# Designing a nanobody against a MaoC-like domain-containing protein

The target is a MaoC-like domain-containing protein: MPRMRYAEDLTVGTVFELGERQLSAEEIVAFARDWDPQPFHVDPAFAEQTDFGGLIASGVQTIAVAQRLLFDAFFAGTAVIAGVAVDGLRMRRPVRPSTIITGRAEIDEQRLDDDGRGLIGFTVKLVDQDGDTLMTHRTTMLVSRRPTAAYT

The starting nanobody, numbered sequentially like the target: QVQLVESGGGVVQAGGSLRLSCAASGSFSRIYAMAWYRQAPGNVRRLVAAISGSGRLTNYEDSVRGRFTISRDNAENTVSLQMNSLKPEDTAIYYCNVYYWDIDSDARRKSWGQGTQVTVSS

The predicted pose of the binder on its target:
């Protein structure tokens, strides 16, 4: 039997604690070479000379980390149809090779529609090992409603 | 809430070793990280090393990398700091810290130990 969550199960105030993640310097450089090759994302020696004081991950990579942590903790067991929007994205603090990332998502909107779908809104917050905020955003997504029994 | 009990500080000659230990107890559902900080006289408290709740991920201040090792007991909520090749500049009060979900307040919280003195003579 599947362990599926449906739109009805995602009540306002439900919290998903996310897993942990750390990016190596090599991972940061490799991602940035392909997707965001700013010198302070690809060249540690250059990055040391900036106000950042060392290599930092691309903000795009931090979003990707959040998505993977959300998948593992939340989406994998949920009847997700599609993402609708990502709003209010804020990069609060740089992510470094030393940073240990955790986070949470909290449901703040549940609208159950007559067409077999629910619109689910949730806030996402990533924090470092000290509890200081790295990134926040809000996502809206469509989730299937619980199937009804059918006659055959 | 979580309470922390630190031990293992002391006086040691330069080049020597010490092992700090910190045991966490109390009401929590999950530990996100445990860490050691230090504060030298006239300075702010600074992170020395951190370890994730799973024990898989570690983080070190550059000046201690390769000399200090943070570890957790798999069965326990105890964090240790093995400090090798100690230098006079490592002299400080060392504080244990835990970042956790507190069952009583239903919130993420941090708790600090009382601190243990490490003194490295030259």
């Amino acid at each position: 039997m599947p362990r599926m969550r449906y739109a009805e199960d995602l009540t306002v105030g439900t919290v998903f604690e996310l897993g942990e993640r750390q990016l190596s310097a090599e991972e940061i450089v490799a991602f940035a070479r392909d997707w965001d090759p700013q010198p302070f994302h690809v060249d540690p020696a250059f990055a040391e000379q900036t106000d950042f004081g060392g290599l930092i991950a691309s903000g795009v990579q931090t979003i990707a980390v959040a998505q993977r942590l959300l998948f593992d903790a939340f989406f994998a067991g949920t009847a997700v149809i599609a993402g609708v929007a990502v709003d209010g994205l804020r990069m609060r603090r740089p992510v470094r090779p030393s940073t240990i990332i955790t986070g949470r998502a909290e449901i703040d909107e549940q609208r159950l529609d007559d067409d077999g779908r629910g619109l689910i809104g949730f806030t996402v917050k990533l924090v470092d090992q000290d509890g200081d905020t790295l990134m926040t955003h809000r996502t809206t997504m469509l989730v299937s409603r619980r199937p009804t029994a059918a006659y055959t | 809430q979580v309470q922390l009990v630190e031990s293992g500080g002391g006086v040691v000659q330069a080049g020597g070793s010490l092992r700090l230990s910190c045991a966490a107890s109390g009401s929590f559902s999950r530990i996100y990280a445990m860490a050691w900080y230090r504060q030298a006289p006239g300075n702010v408290r600074r992170l020395v090393a951190a370890i994730s709740g799973s024990g898989r991920l570690t983080n070190y201040e550059d000046s201690v990398r390769g000399r200090f090792t943070i570890s957790r007991d798999n069965a326990e909520n105890t964090v240790s700091l093995q400090m090798n090749s100690l230098k006079p500049e490592d002299t400080a009060i060392y504080y244990c810290n835990v970042y956790y979900w507190d069952i009583d307040s239903d919130a993420r919280r941090k708790s600090w130990g009382q601190g243990t003195q490490v003194t490295v003579s030259s």

Every structure and binding outcome here is a prediction from a modeled interface, not a measurement.

## The loops around target Glu17 and Glu20

What does p.Arg108Asn do in CDR3, where the binder's arginine forms a salt bridge with target Glu17 and hydrogen bonds with Thr102 and the Gly103 backbone?

Predicted affinity decreases sharply, so the starting design remains the baseline, the best design so far. Asn108 makes no lasting contact, although binder Arg30 picks up target Glu17 and Thr102. Asparagine is probably too short to span the gap.

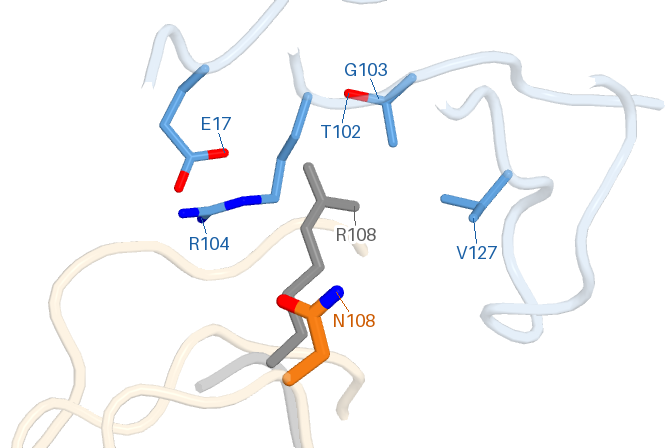
p.Arg108Asn, with the old side chain in gray, the new one in orange, and target residues including Glu17, Thr102 and Gly103 in blue. The close-ups each come from a single predicted structure, whose polar contacts are dashed; the text counts only contacts that most of the models share.

In CDR2, binder Leu57 lies against target Glu20, Arg21, Gln22 and Ile100. How does p.Leu57His fare?

The replacement is predicted to be strongly deleterious, and the binder can no longer be placed reliably. Ile100 and the carbon stems of the neighboring polar residues may form a surface that suits a nonpolar side chain better than histidine.

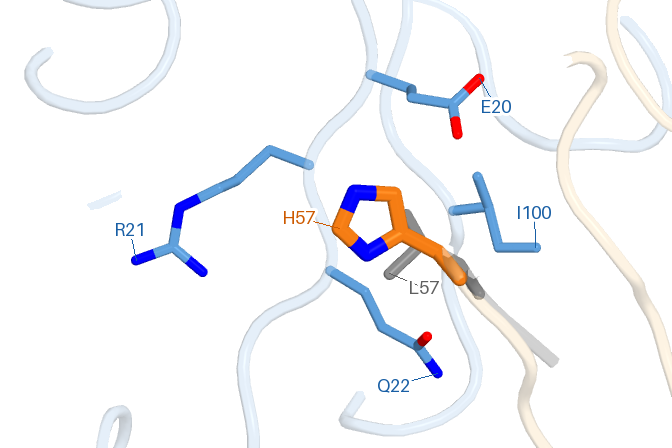
p.Leu57His with target Glu20, Arg21, Gln22 and Ile100.

Next door, binder Arg56 forms a salt bridge with target Glu20. What follows from p.Arg56Thr?

Predicted affinity decreases. Thr56 only grazes Glu20, while binder Ser52 gains packing against that glutamate and the Gly53 backbone gains a hydrogen bond to it. These additions apparently do not repay the lost charge pair.

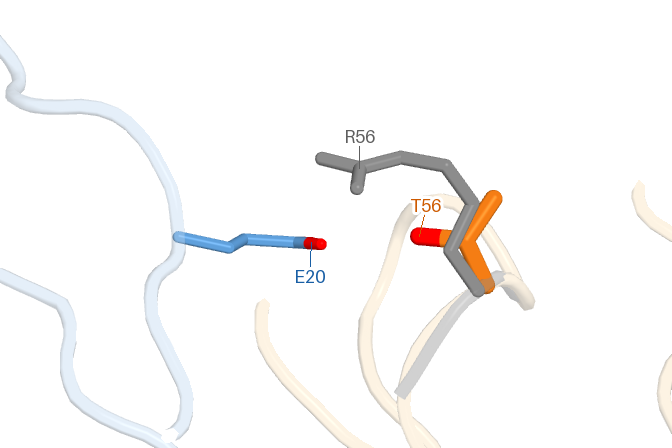
p.Arg56Thr beside target Glu20.

In CDR1, binder Tyr32 rests against target Glu17 and hydrogen-bonds to it. What is the effect of p.Tyr32Asn?

It is predicted to be highly deleterious, and the modeled arrangement becomes uncertain. Asparagine can donate a hydrogen bond, but it probably lacks the reach and packing surface of the tyrosine ring.

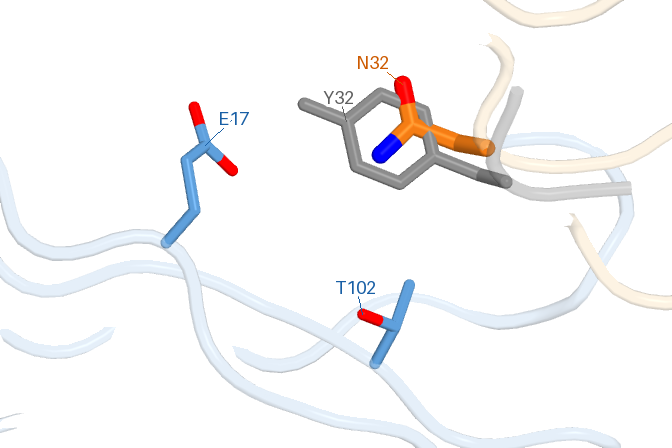
p.Tyr32Asn with target Glu17 and Thr102.

What happens when p.Arg56Tyr puts an aromatic ring in place of the binder arginine paired with target Glu20?

Predicted affinity decreases steeply. No dependable binding geometry emerges, so the new contacts are unknown. Tyrosine and threonine both remove the positive charge, suggesting that it helps near Glu20, and the rigid ring may also be harder to accommodate.

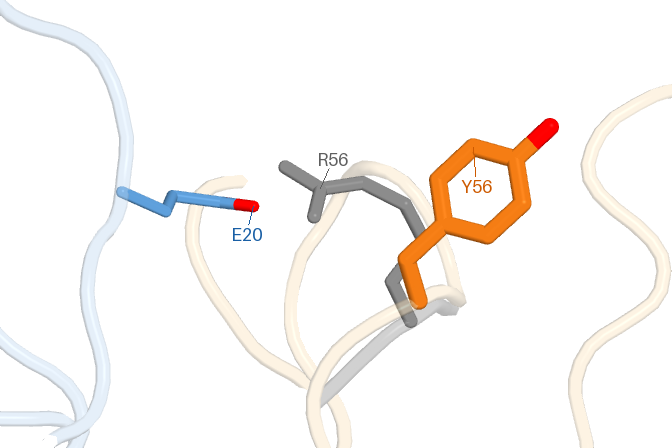
p.Arg56Tyr beside target Glu20.

How does p.Leu57Phe affect the spot where the binder's leucine meets target Glu20, Arg21, Gln22 and Ile100?

This replacement is predicted to be beneficial and enters the baseline. Phe57 lies against the same residues, and the backbone of binder Gly53 gains a hydrogen bond to Glu20. A broader nonpolar face probably covers this patch better. Given the histidine trial, a ring alone does not seem sufficient.

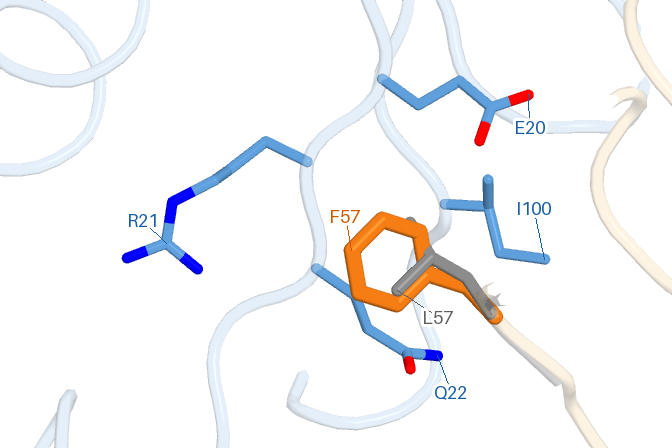
p.Leu57Phe with target Glu20, Arg21, Gln22 and Ile100.

With Phe57 in place, binder Arg108 still bonds with target Glu17, Thr102 and the Gly103 backbone. What does p.Arg108Tyr bring?

It brings a large decrease in predicted affinity, with no trustworthy placement of the binder. Neither tyrosine nor asparagine stands in for arginine, whose length, flexibility and charged tip may together suit this stretch of target strands.

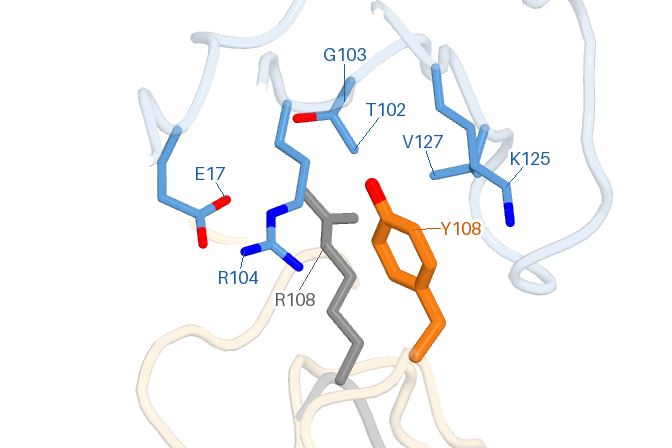
p.Arg108Tyr with target Glu17, Thr102, Gly103, Lys125 and Val127.

## CDR3 beside target Val127 and Gly131

Binder Tyr99 sits against target Val127, Asp130 and Gly131. What results when p.Tyr99Phe removes its hydroxyl?

Predicted affinity increases, and the baseline now carries Phe57 and Phe99. The new ring touches Val127 and Gly131 but no longer Asp130, and a less polar side chain may suit this site.

Other contacts shift too. Binder Arg30 gains a hydrogen bond to target Thr102, and binder Ser52 leaves target Ile100. Binder Arg108 gives up its bonds to target Glu17 and Thr102 and comes near the like-charged Lys125. Several of these shifts look unfavorable, so the contacts do not fully explain the gain.

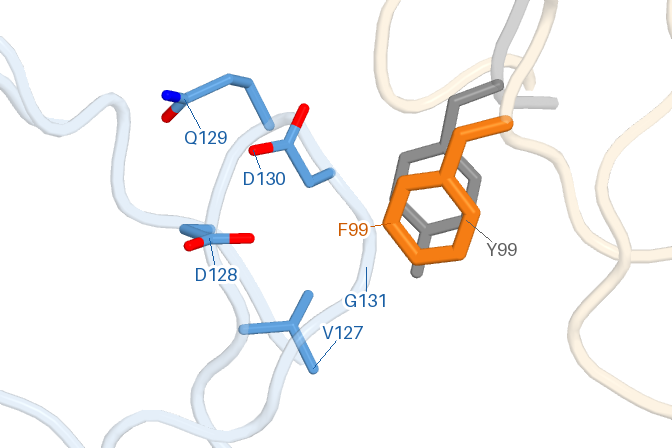
p.Tyr99Phe with target residues Val127 through Gly131.

## CDR1 between target Glu17 and Thr102

Binder Arg30 now lies along target Glu17, forms a salt bridge with it, and hydrogen-bonds to Thr102 and the Leu18 backbone. How does p.Arg30Lys compare?

It is predicted to be neutral, and the baseline keeps arginine. Lys30 retains the Glu17 packing and the Leu18 bond but lacks the salt bridge and the Thr102 bond. Those appear dispensable as long as a long, positive hydrogen-bond donor remains.

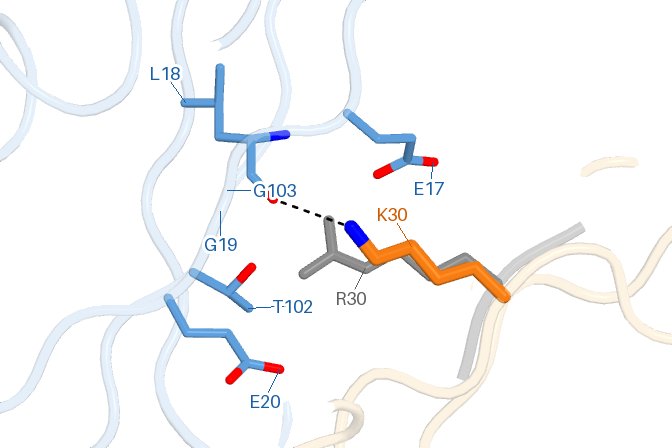
p.Arg30Lys with target Glu17, Leu18 and Thr102.

What about p.Arg30Ile, which replaces the same binder arginine at its contacts with target Glu17, Leu18 and Thr102?

Predicted affinity decreases greatly. Ile30 keeps only the packing against Glu17, while binder Ser52 regains target Ile100. Comparison with lysine suggests that the positive charge, the bond to the Leu18 backbone, or both matter here.

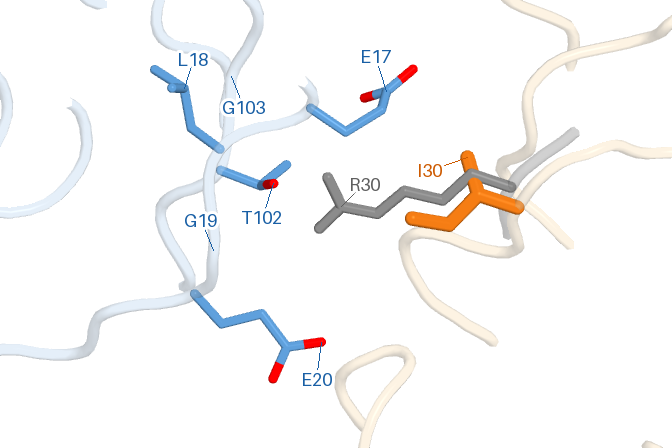
p.Arg30Ile with target Glu17, Leu18 and Thr102.

In this baseline, binder Tyr32 hydrogen-bonds to target Glu17 and leans on both Glu17 and Thr102. What does p.Tyr32Asp do?

The replacement is predicted to be strongly deleterious and leaves the binding geometry unresolved. Like asparagine, aspartate lacks the ring's reach, and its negative charge may also repel Glu17.

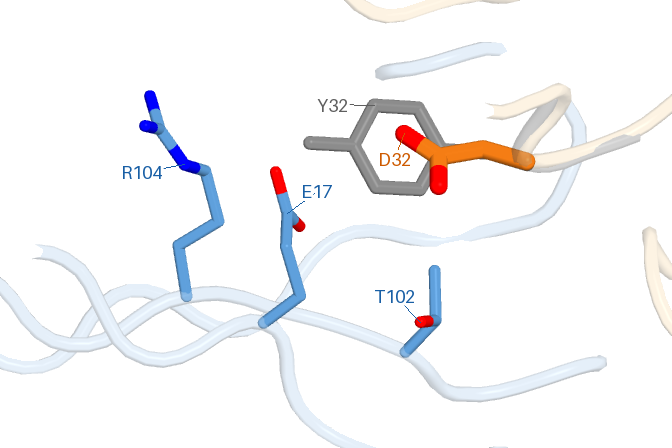
p.Tyr32Asp laid onto the earlier design's pose, with target Glu17, Thr102 and Arg104.

And if p.Tyr32Trp gives the binder a larger ring where tyrosine meets target Glu17 and Thr102?

Predicted affinity decreases sharply, and the modeled complex is too uncertain to reveal contacts. Aromatic character alone seems insufficient, perhaps because tryptophan is wider and carries its hydrogen-bond donor in a different place.

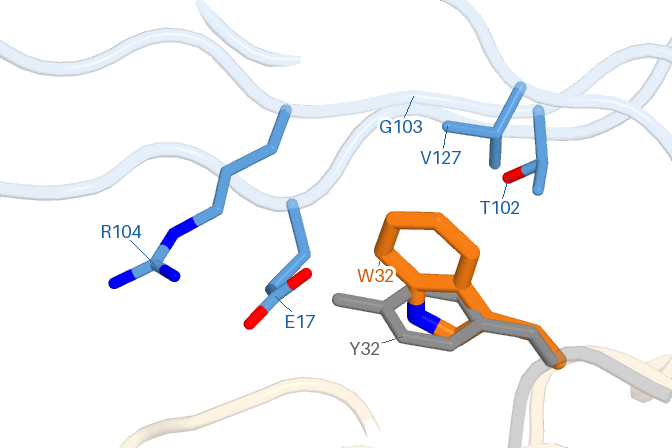
p.Tyr32Trp with target Glu17, Thr102, Arg104 and Val127.

## The target loops at Ser98 and Asp130

In CDR2, binder Asn59 touches target Ser98 and hydrogen-bonds to its backbone. What comes of p.Asn59Asp?

It is predicted to be highly deleterious. Asp59 still touches Ser98 but trades the backbone bond for one to target Gln129. The two side chains are similar in shape, so the likely cause is loss of the amide donor or the cost of partly burying a negative charge.

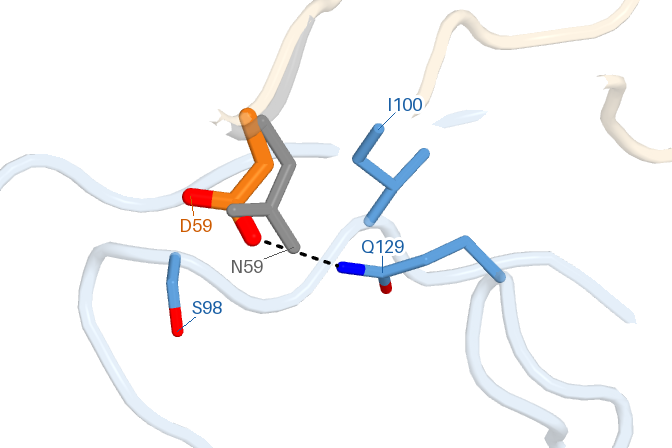
p.Asn59Asp with target Ser98, Ile100 and Gln129.

Back in CDR3, binder Phe99 rests on target Val127 and Gly131. How does the design respond to p.Phe99Val?

Predicted affinity increases, and Val99 joins Phe57 in the baseline. Valine sits against target Asp130 and Gly131, while binder Arg108 takes up packing against Val127. A compact nonpolar side chain may fit this loop better and leave room for the arginine.

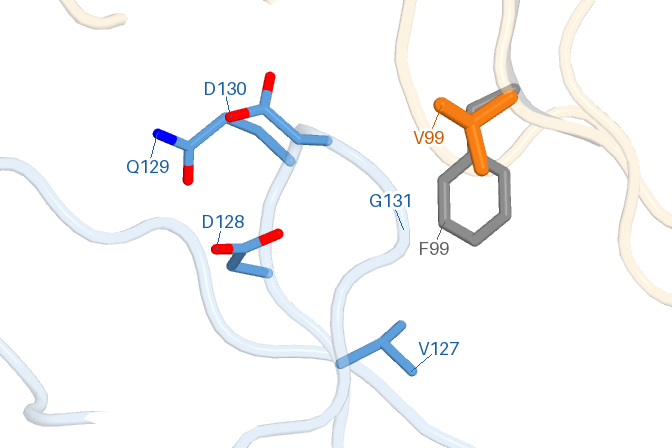
p.Phe99Val with target residues Val127 through Gly131.

What if p.Val99Arg places a positive charge where the binder's valine touches target Asp130 and Gly131?

The replacement is predicted to be strongly deleterious, and no reliable binding arrangement appears. Despite the nearby aspartate, the site probably cannot accommodate a long, charged side chain. That fits the predicted preference for phenylalanine over tyrosine, and for valine over phenylalanine.

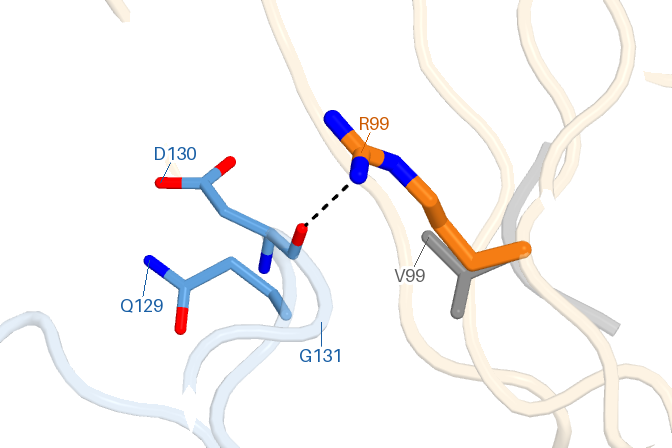
p.Val99Arg with target Gln129, Asp130 and Gly131.

## CDR1 over the target strands

With Val99 in the baseline, binder Tyr32 still bonds to target Glu17 and lies against Glu17 and Thr102. How does p.Tyr32Trp fare in this setting?

Predicted affinity again decreases greatly. Trp32 lies against target Thr102, Arg104 and Val127 but leaves Glu17. Among other shifts, binder Asp106 gains a salt bridge with target Arg104, and binder Arg108 moves from target Val127 to the Gly131 backbone. The new contacts apparently cannot make up for losing tyrosine's hold on Glu17.

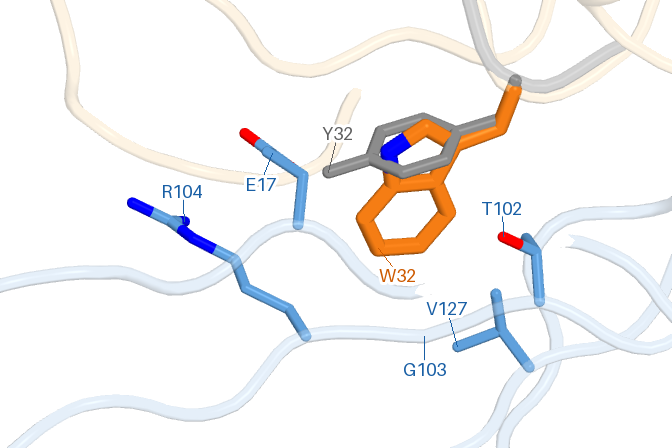
p.Tyr32Trp with target Glu17, Thr102, Gly103, Arg104 and Val127.

What does p.Tyr32Val do when it puts a small, branched binder side chain where tyrosine engages target Glu17 and Thr102?

It is predicted to be highly deleterious. Val32 only brushes target Glu20, Thr102, Val127 and Asp128. Binder Arg30 and Trp101 gain contacts, but binder Asp106 approaches the like-charged target Glu106. The likeliest common thread at position 32 is that no replacement tried reproduces tyrosine's combined packing and hydrogen bond at Glu17.

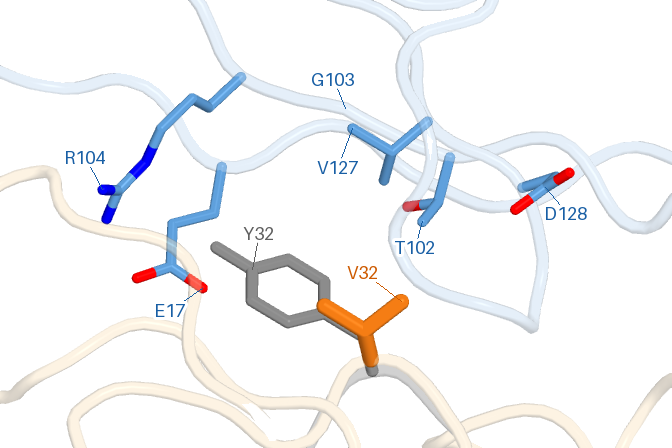
p.Tyr32Val with target Glu17, Thr102, Val127 and Asp128.

## The whole interface

The best design overall carries p.Leu57Phe and p.Tyr99Val, the latter reached by way of phenylalanine. Its predicted affinity is far higher than that of the starting design, and its interface is modeled with confidence.

Its sequence is: QVQLVESGGGVVQAGGSLRLSCAASGSFSRIYAMAWYRQAPGNVRRLVAAISGSGRFTNYEDSVRGRFTISRDNAENTVSLQMNSLKPEDTAIYYCNVVYWDIDSDARRKSWGQGTQVTVSS

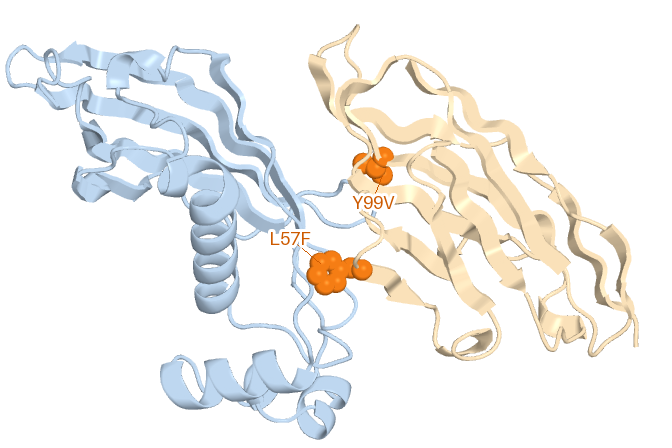
The final complex, with the target in pale blue, the binder in pale orange, and side chains that differ from the start as orange spheres.

What does this target want from a binder?

The predictions favor nonpolar side chains sized to their sites: a broad phenylalanine at binder position 57, over target Glu20 to Gln22 and Ile100, and a compact valine at 99, against target Asp130 and Gly131. Around them, they favor well-placed hydrogen-bond donors: arginine or lysine at 30 for the target's Leu18 backbone, tyrosine at 32 for its Glu17, and asparagine at 59 for its Ser98 backbone. Binder Ser52, Gly53 and Ser54 also bond to target Glu20, and binder Tyr37 and Lys110 to target Asp130, though no trial varies them.

Arginine is favored over the alternatives tried at binder positions 56 and 108, but that evidence comes from earlier baselines, and neither keeps its original salt bridge in the final model.

The predictions disfavor histidine at 57, arginine at 99, isoleucine at 30, aspartate at 59, and every replacement tried at 32, whether smaller or larger.